Target, the spore coat protein U/FanG domain-containing protein from Tatumella (possibly one domain of it): MFKKSLLLISLSSSLMFTAASHADDTTYTAQATANMNVYLTVLKACSISAGDMNFGSQYSNAGNLSAQATASVVCTKNTPYELSSDSSHDYEMSDSSGNKIAYSLYSDEAASSALTSGTTNTGTGEEQDIKIYGQVSADALKVAPAGDYTDTVLLKIDY

Starting design, an 82-residue minibinder: SDADFSESNRKAIERFRRLLERLIADGPKITEESLRAEFRRFARDYLRENPDASEEERARVIARLRRILEELLEAQRAALAQ

Folding the sequences together gives this model.
């Protein structure tokens, strides 16, 4: 049985491998072409992080206070966006006893544009540092009891 | 009278008034344009946060916010003229 199979195997080992070698590794004599479409959709995205704002250590008779912080925004290139702070927030720093000091945020150093109103920009695809300006009036400060005052405010990007 | 508004709406109206008064007090160069932009943004956020309120209720609240804006703009103009 095996001697007949060996003779059949030796006959089958020929020529079937010679058909696979043409055309792939030689000089081309004709050309055929086809179009392939390639697609990509790039979606708009924005992210934000913020540093802290610190009015420092002040006596209650220090007068008007100013401070600044930096918001770092990354929006997809050519994406219009609006940076704002939460318009429903109370903008009051509190101490552990529940005493409060009012403050306000602005998009400009001259305090002519409220940050709650929003400020517009256009994404670059890279980080943009946006200055945020805070103020505490002398009137609000002069009546404040001694203590450590804090608040947390939400910054928003609308795009 | 503000007594006709719900408690939630009265609180929103009062927050808006306090916000504008603070901006005027704390921002010596605060512009009328910025205060009008603040009204528009506060109104937009109110409408977004109150989708289930009736059209009439929302319109009444927005009208009240606008009156507050115009009152405070008028007072600011009068103060700057002195």
């Amino acid at each position: 049985m095996f001697k007949k199979s060996l003779l059949l195997i030796s006959l089958s080992s020929s020529l079937m491998f010679t058909a696979a070698s043409h055309a792939d590794d030689t000089t081309y004599t004709a050309q055929a072409t086809a179009n392939m479409n390639v697609y990509l959709t790039v979606l708009k995205a924005c992210s934000i992080s913020a540093g802290d704002m610190n009015f420092g250590s002040q006596y209650s008779n220090a007068g008007n206070l100013s401070a600044q912080a930096t918001a770092s925004v990354v929006c997809t290139k050519n994406t219009p966006y609006e940076l704002s702070s939460d318009s429903s927030h109370d903008y009051e720093m509190s101490d552990s006893s529940g005493n409060k000091i009012a403050y306000s945020l602005y998009s400009d150093e001259a305090a002519s544009s409220a940050l709650t109103s929003g400020t517009t920009n256009t994404g670059t695809g890279e980080e943009q540092d946006i200055k945020i300006y805070g103020q505490v009036s002398a009137d609000a400060l002069k009546v404040a009891p001694a203590g450590d005052y804090t608040d947390t405010v939400l910054l928003k990007i609308d795009y | 009278s503000d007594a006709d508004f719900s408690e939630s709406n009265r609180k929103a109206i009062e927050r808006f008034r306090r916000l504008l008064e603070r901006l005027i007090a704390d921002g010596p160069k605060i512009t009328e344009e910025s205060l009008r932009a603040e009204f528009r943004r506060f109104a937009r956020d109110y409408l977004r946060e109150n989708p289930d309120a009736s059209e009439e209720e929302r319109a009444r609240v927005i009208a009240r916010l606008r009156r507050i804006l115009e009152e405070l703009l008028e007072a600011q103009r009068a103060a700057l003229a002195q």

The binder meets the target through two helices and the loop between them. Helix 1 runs past target S88, D90, S104 and Y106, the loop follows target A111 to S113, and helix 2 faces target S87, T116, S117 and the acidic pair E82 and D158. Every structure and outcome here reflects how a computation sees the interface, and none comes from a laboratory measurement.

Problem 1. Binder E38, in helix 2, lies against target T116 and S117 and hydrogen-bonds to both. What does E38→V do?

Solution. It comes out ahead in the prediction and is carried forward. Valine rests on S117 without those hydrogen bonds. Elsewhere, binder L19 meets target Y91 and binder R22 pairs with target E92, while binder R44 loses its salt bridge to target D158. A compact, neutral side chain may suit this spot because confining a charge against uncharged residues costs hydration.

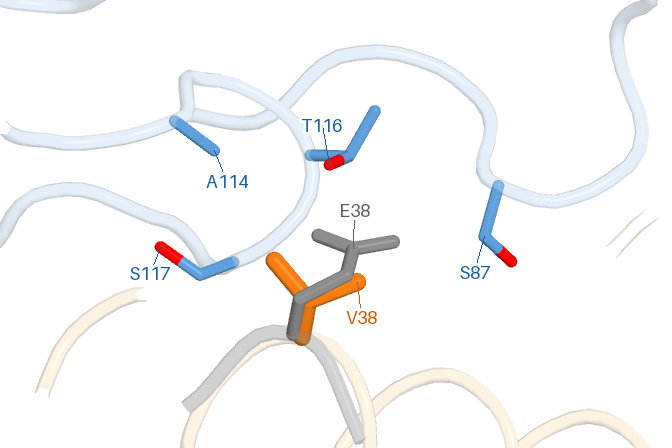
E38→V beside target T116 and S117, with the old side chain in gray, the new one in orange and target residues in blue. Each close-up shows one of several predicted models, with close polar atoms joined by dashes; a bond that most other predictions lack is treated as absent in the text.

Problem 2. Binder K29, in the loop, grazes target A110, A111 and S112, while F42, in helix 2, leans on target S87. How does K29→L + F42→Y compare with the best design so far?

Solution. The pair comes out ahead, and both substitutions stay. Each new residue touches what its predecessor did, so the contacts explain neither the gain nor which substitution supplies it.

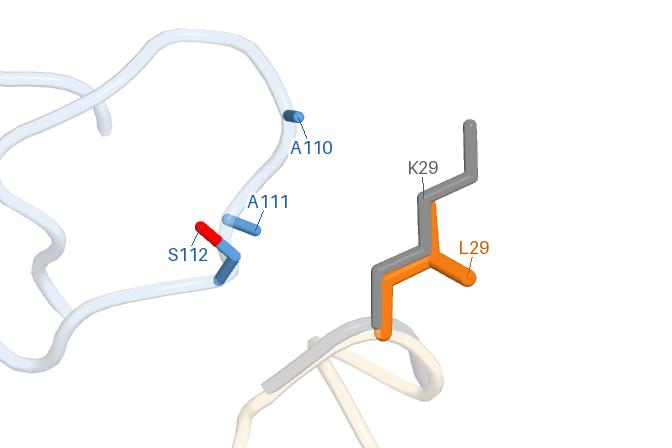
K29→L next to target A110, A111 and S112.

Problem 3. In helix 1, binder L19 touches target Y91 and T116. Binder R22 forms a salt bridge with target E92, touches A102 and makes hydrogen bonds involving D90 and S104. What follows from L19→W + R22→Y?

Solution. This step falls far behind in the prediction, with no reliable placement of the binder. Two bulky rings may crowd the interface, and tyrosine cannot replace the salt bridge, but their effects cannot be separated.

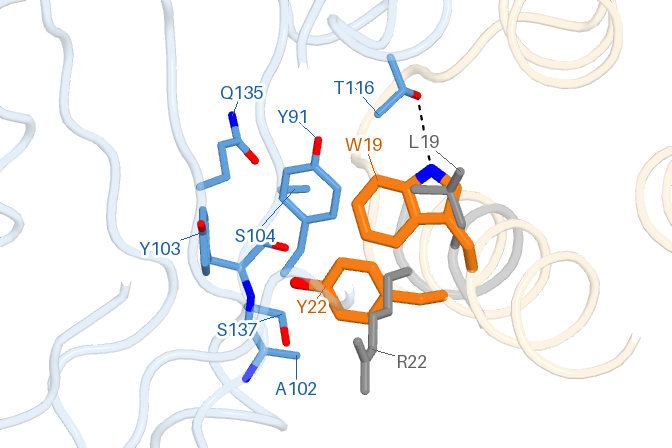
L19→W + R22→Y among target Y91, A102, S104 and T116.

Problem 4. Binder R15, in helix 1, hydrogen-bonds to the backbone of target S88 and pairs with D90. Binder L19 touches target Y91 and T116, and R48, in helix 2, has no lasting partner. How does R15→Q + L19→A + R48→V fare?

Solution. It lands far behind, and the predicted docking becomes uncertain. Losing a charge pair and a hydrophobic contact together could loosen helix 1, though no single substitution can be blamed.

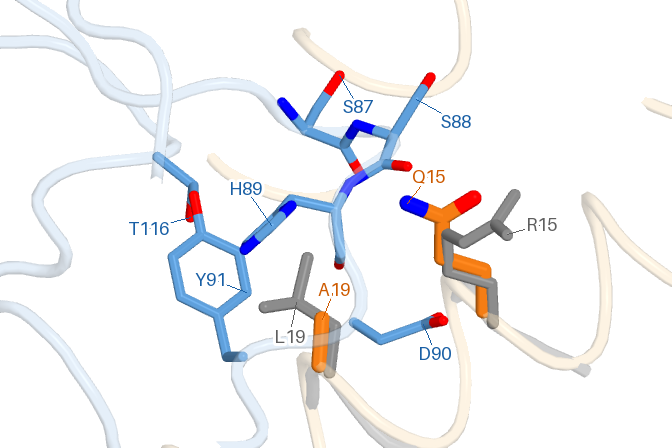
R15→Q + L19→A near target S88, D90, Y91 and T116, overlaid on the earlier design's pose.

Problem 5. Binder R18, in helix 1, also forms a salt bridge with target D90. What happens with R18→N?

Solution. The prediction is about level, and the best design so far keeps R18. Asparagine makes no steady contact, while binder R15 gains one with target H89. The lost bridge is probably dispensable because R15 already pairs with D90.

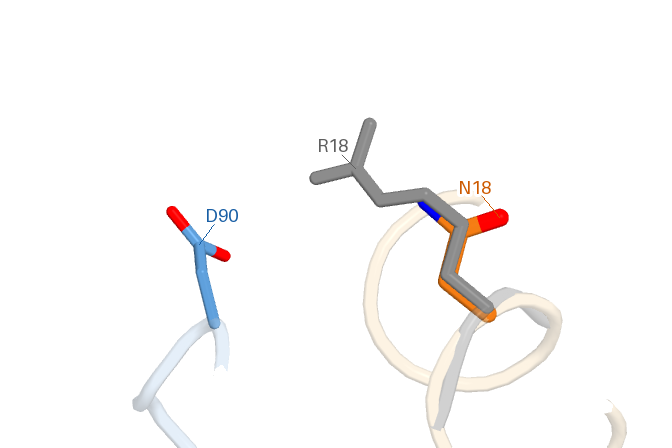
R18→N near target D90.

Problem 6. Binder I30, in the loop, rests against target S112. What is the effect of I30→R?

Solution. The variant comes out far behind, without a dependable binding position. Isoleucine may brace the loop against the target, a job poorly suited to a long, charged side chain.

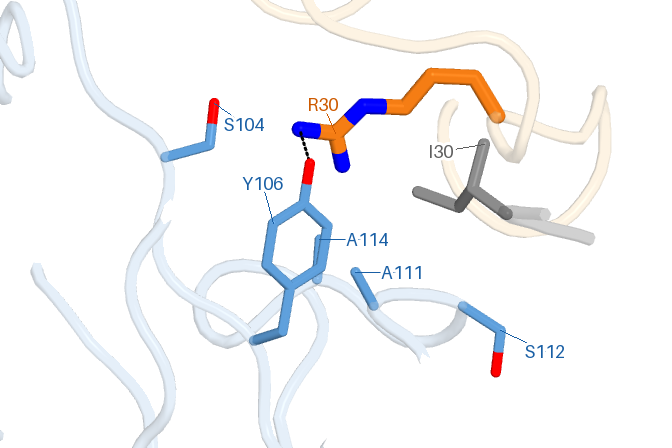
I30→R among target Y106, A111, S112 and A114.

Problem 7. Binder R41, in helix 2, forms salt bridges with target E82 and D158, hydrogen-bonds to S84 and touches S84 and S117. Where does R41→H leave the design?

Solution. It comes out behind in the prediction. Histidine hydrogen-bonds to target E82 and the T116 backbone and still touches S117, but the salt bridges vanish, as does the one between binder R18 and target D90. Shorter and mostly neutral, histidine probably cannot satisfy the acidic pair as arginine does.

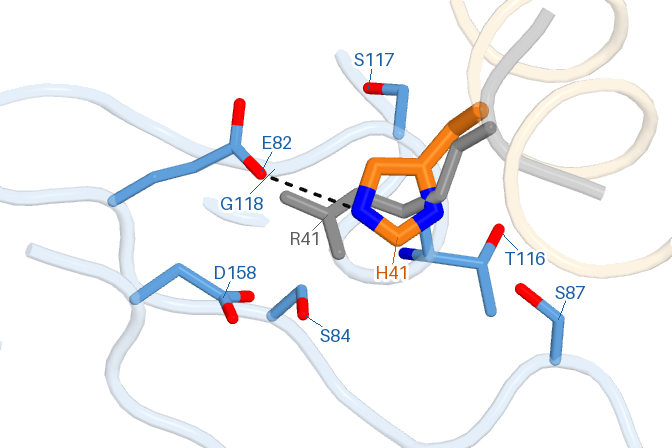
R41→H facing target E82, S84, T116, S117 and D158.

Problem 8. Binder D26, in helix 1, touches target S104 and hydrogen-bonds to it. What does D26→Y bring?

Solution. Tyrosine comes out ahead and joins the best design so far. It gives up the hydrogen bond and spreads across target A102 to S104 and Q135 to S137, while binder L19 loses touch with target T116. Shedding a negative charge beside this uncharged patch may matter more than the added surface.

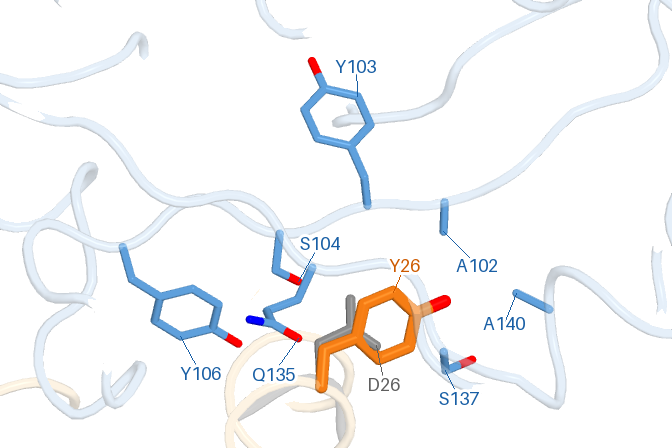
D26→Y beside target A102, Y103, S104, Q135 and S137.

Problem 9. Binder R22 still engages target D90, E92, A102 and S104, and binder V38 rests on target S117. How does R22→Y + V38→K turn out?

Solution. The prediction puts it far behind and cannot settle where the binder sits. R22→Y is shared with step 3, which makes it a suspect, but it never appears alone. Lysine also returns a charge to position 38 and may contribute.

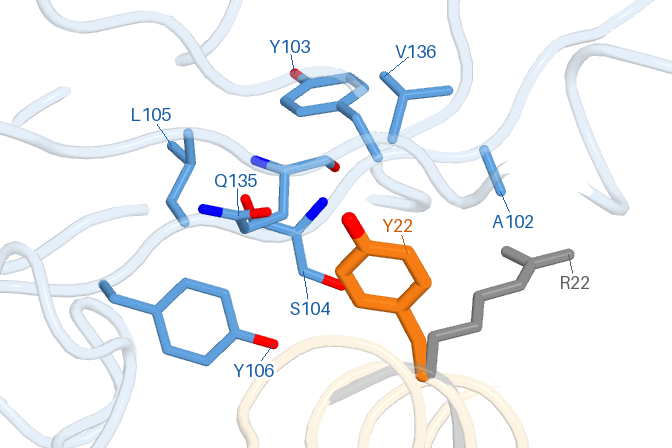
R22→Y near target A102, S104, Y106 and Q135, overlaid on the earlier design's pose.

Problem 10. Binder Y26 covers target A102 to S104 and Q135 to S137. What changes with Y26→N?

Solution. The two designs come out roughly even, so tyrosine stays. Asparagine touches target S104 and hydrogen-bonds to it and to the S137 backbone. Since a small amide matches a large ring, the likely advantage over the original aspartate is neutrality.

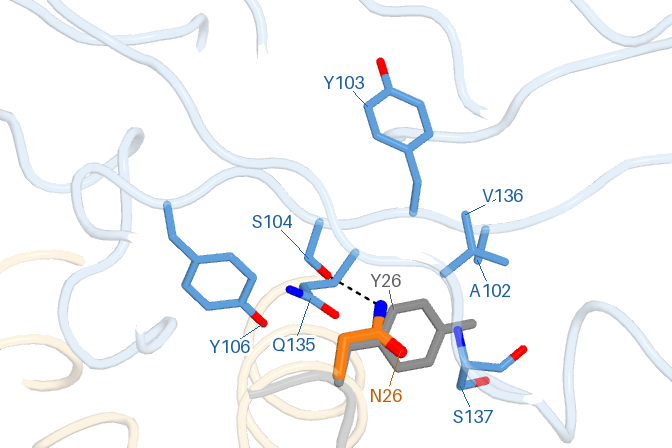
Y26→N beside target S104, Q135 and S137.

Problem 11. Binder L23, in helix 1, nestles against target Y106 and A114, and its backbone hydrogen-bonds to Y106. What results from L23→A?

Solution. Alanine finishes far behind in the prediction. The backbone hydrogen bond survives, but the side-chain packing disappears. Binder R22 also loses its hydrogen bond with target S104, and binder Y26 its contact with target V136. Leucine appears to be a hydrophobic anchor that seats its neighbors too.

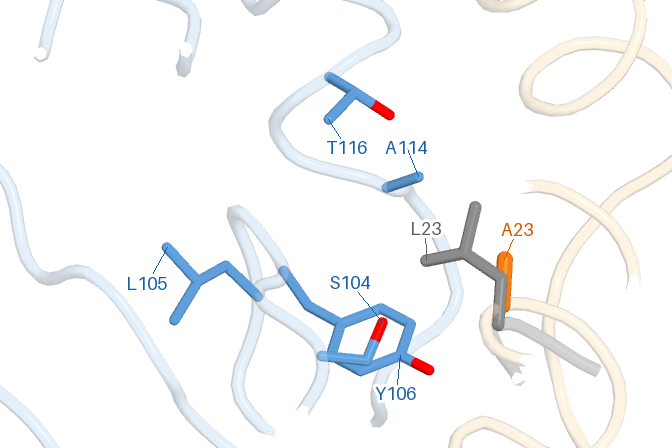
L23→A facing target Y106 and A114.

Problem 12. In helix 2, binder V38 touches target S117 and binder E49 hydrogen-bonds to target S88. What about V38→A + E49→D?

Solution. The prediction hardly moves, and neither substitution is kept. Alanine still reaches target S117, the shorter aspartate only skims S88, and binder S34 gains contact with target S113 and hydrogen bonds with S117. These shifts may offset one another, and position 38 seems not to need valine's full bulk.

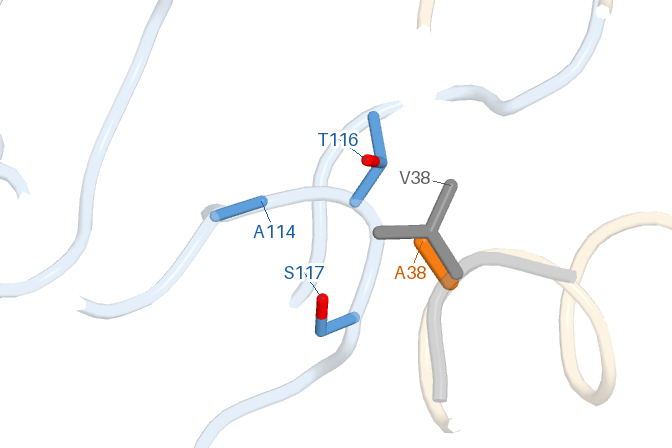
V38→A near target A114, T116 and S117.

Problem 13. Binder L19 touches target Y91, binder Y26 spans target A102 to S104 and Q135 to S137, and binder Y42 leans on target S87. How does L19→H + Y26→N + Y42→F compare?

Solution. Together they come out ahead, and all are carried forward. H19 keeps the Y91 contact and reaches target T116, hydrogen-bonding to it. N26 hydrogen-bonds to target S104 and touches Y106 and Q135, and F42 stays on S87. Binder I30 loses a backbone hydrogen bond with target A111. Because Y26→N alone made little difference, histidine's blend of packing and polarity is a plausible source of the gain, but this step does not isolate it.

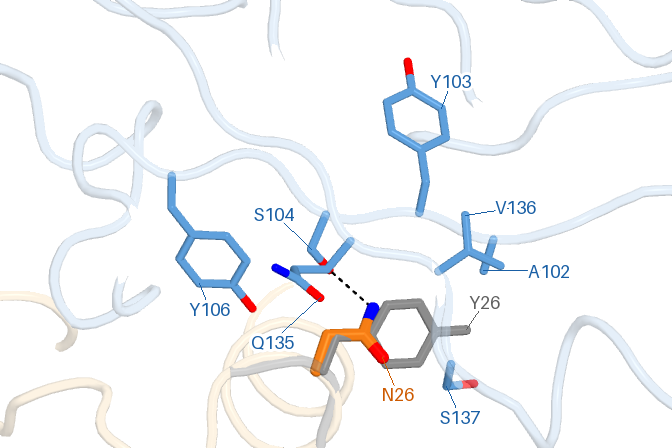
Y26→N among target S104, Y106, Q135 and S137.

Problem 14. Binder R22 pairs with target E92, touches A102 and makes hydrogen bonds involving D90 and S104. What does R22→I do?

Solution. It drops behind in the prediction. Isoleucine merely brushes target A102, Y103, S104 and Y106. Binder R18 switches from target D90 to E92, and binder I30 gains target A114, but binder N26 loses its packing against target S104. Arginine's reach and charge seem hard to replace, in keeping with both variants containing Y22.

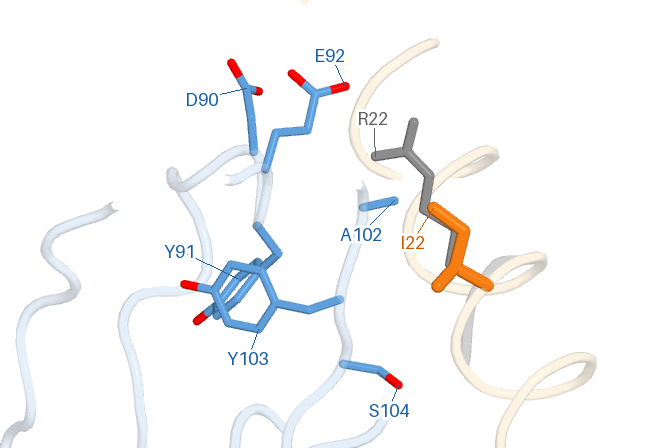
R22→I near target D90, E92, A102 and S104.

Problem 15. Binder L29 lightly touches target A110 to S112. In helix 2, S34 hydrogen-bonds to the backbone of target A114, and R41 engages target E82, S84, S117 and D158. What comes of L29→Y + S34→H + R41→D?

Solution. The combination comes out far behind, leaving the binder's placement in doubt. Aspartate would likely repel the acidic pair, which fits step 7, though the larger residues at 29 and 34 could also interfere.

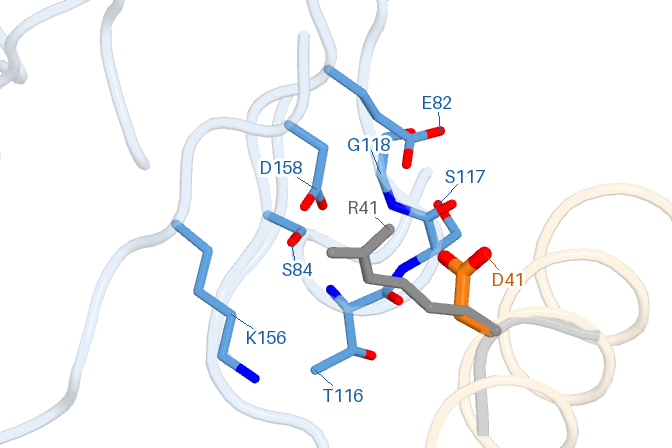
R41→D facing target E82, S84, K156 and D158, overlaid on the earlier design's pose.

The best design overall comes from step 13. It carries L19→H + D26→N + K29→L + E38→V relative to the start, comes out far ahead of it in the prediction, and has a confidently modelled interface.

Final design: SDADFSESNRKAIERFRRHLERLIANGPLITEESLRAVFRRFARDYLRENPDASEEERARVIARLRRILEELLEAQRAALAQ

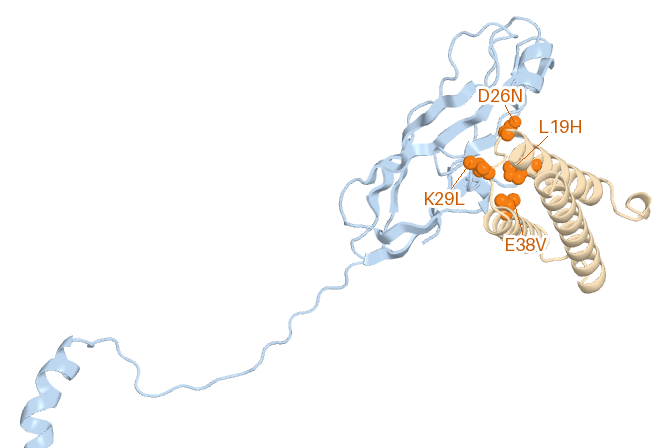
The whole final complex, with the target in pale blue, the binder in pale orange and the side chains that differ from the start as orange spheres.

For this target, the predictions favor a hydrophobic center flanked by arginines. Binder L23 supplies bulk against target Y106 and A114, and I30 sits against target S112. Binder R22 reaches target E92 and the D90 backbone, while R41 meets target E82 and D158. Binder R18 looks replaceable, at least with R15 present.

Neutral side chains are favored at binder positions 26 and 38: asparagine or tyrosine beside target S104, and valine or perhaps alanine beside target S117. Histidine at 19, leucine at 29 and an aromatic ring at 42 fit the best design, although their separate contributions are unknown. The predictions argue against shrinking L23, putting arginine at 30, placing acids at 26 or 38, and giving up the long positive side chains at 22 and 41.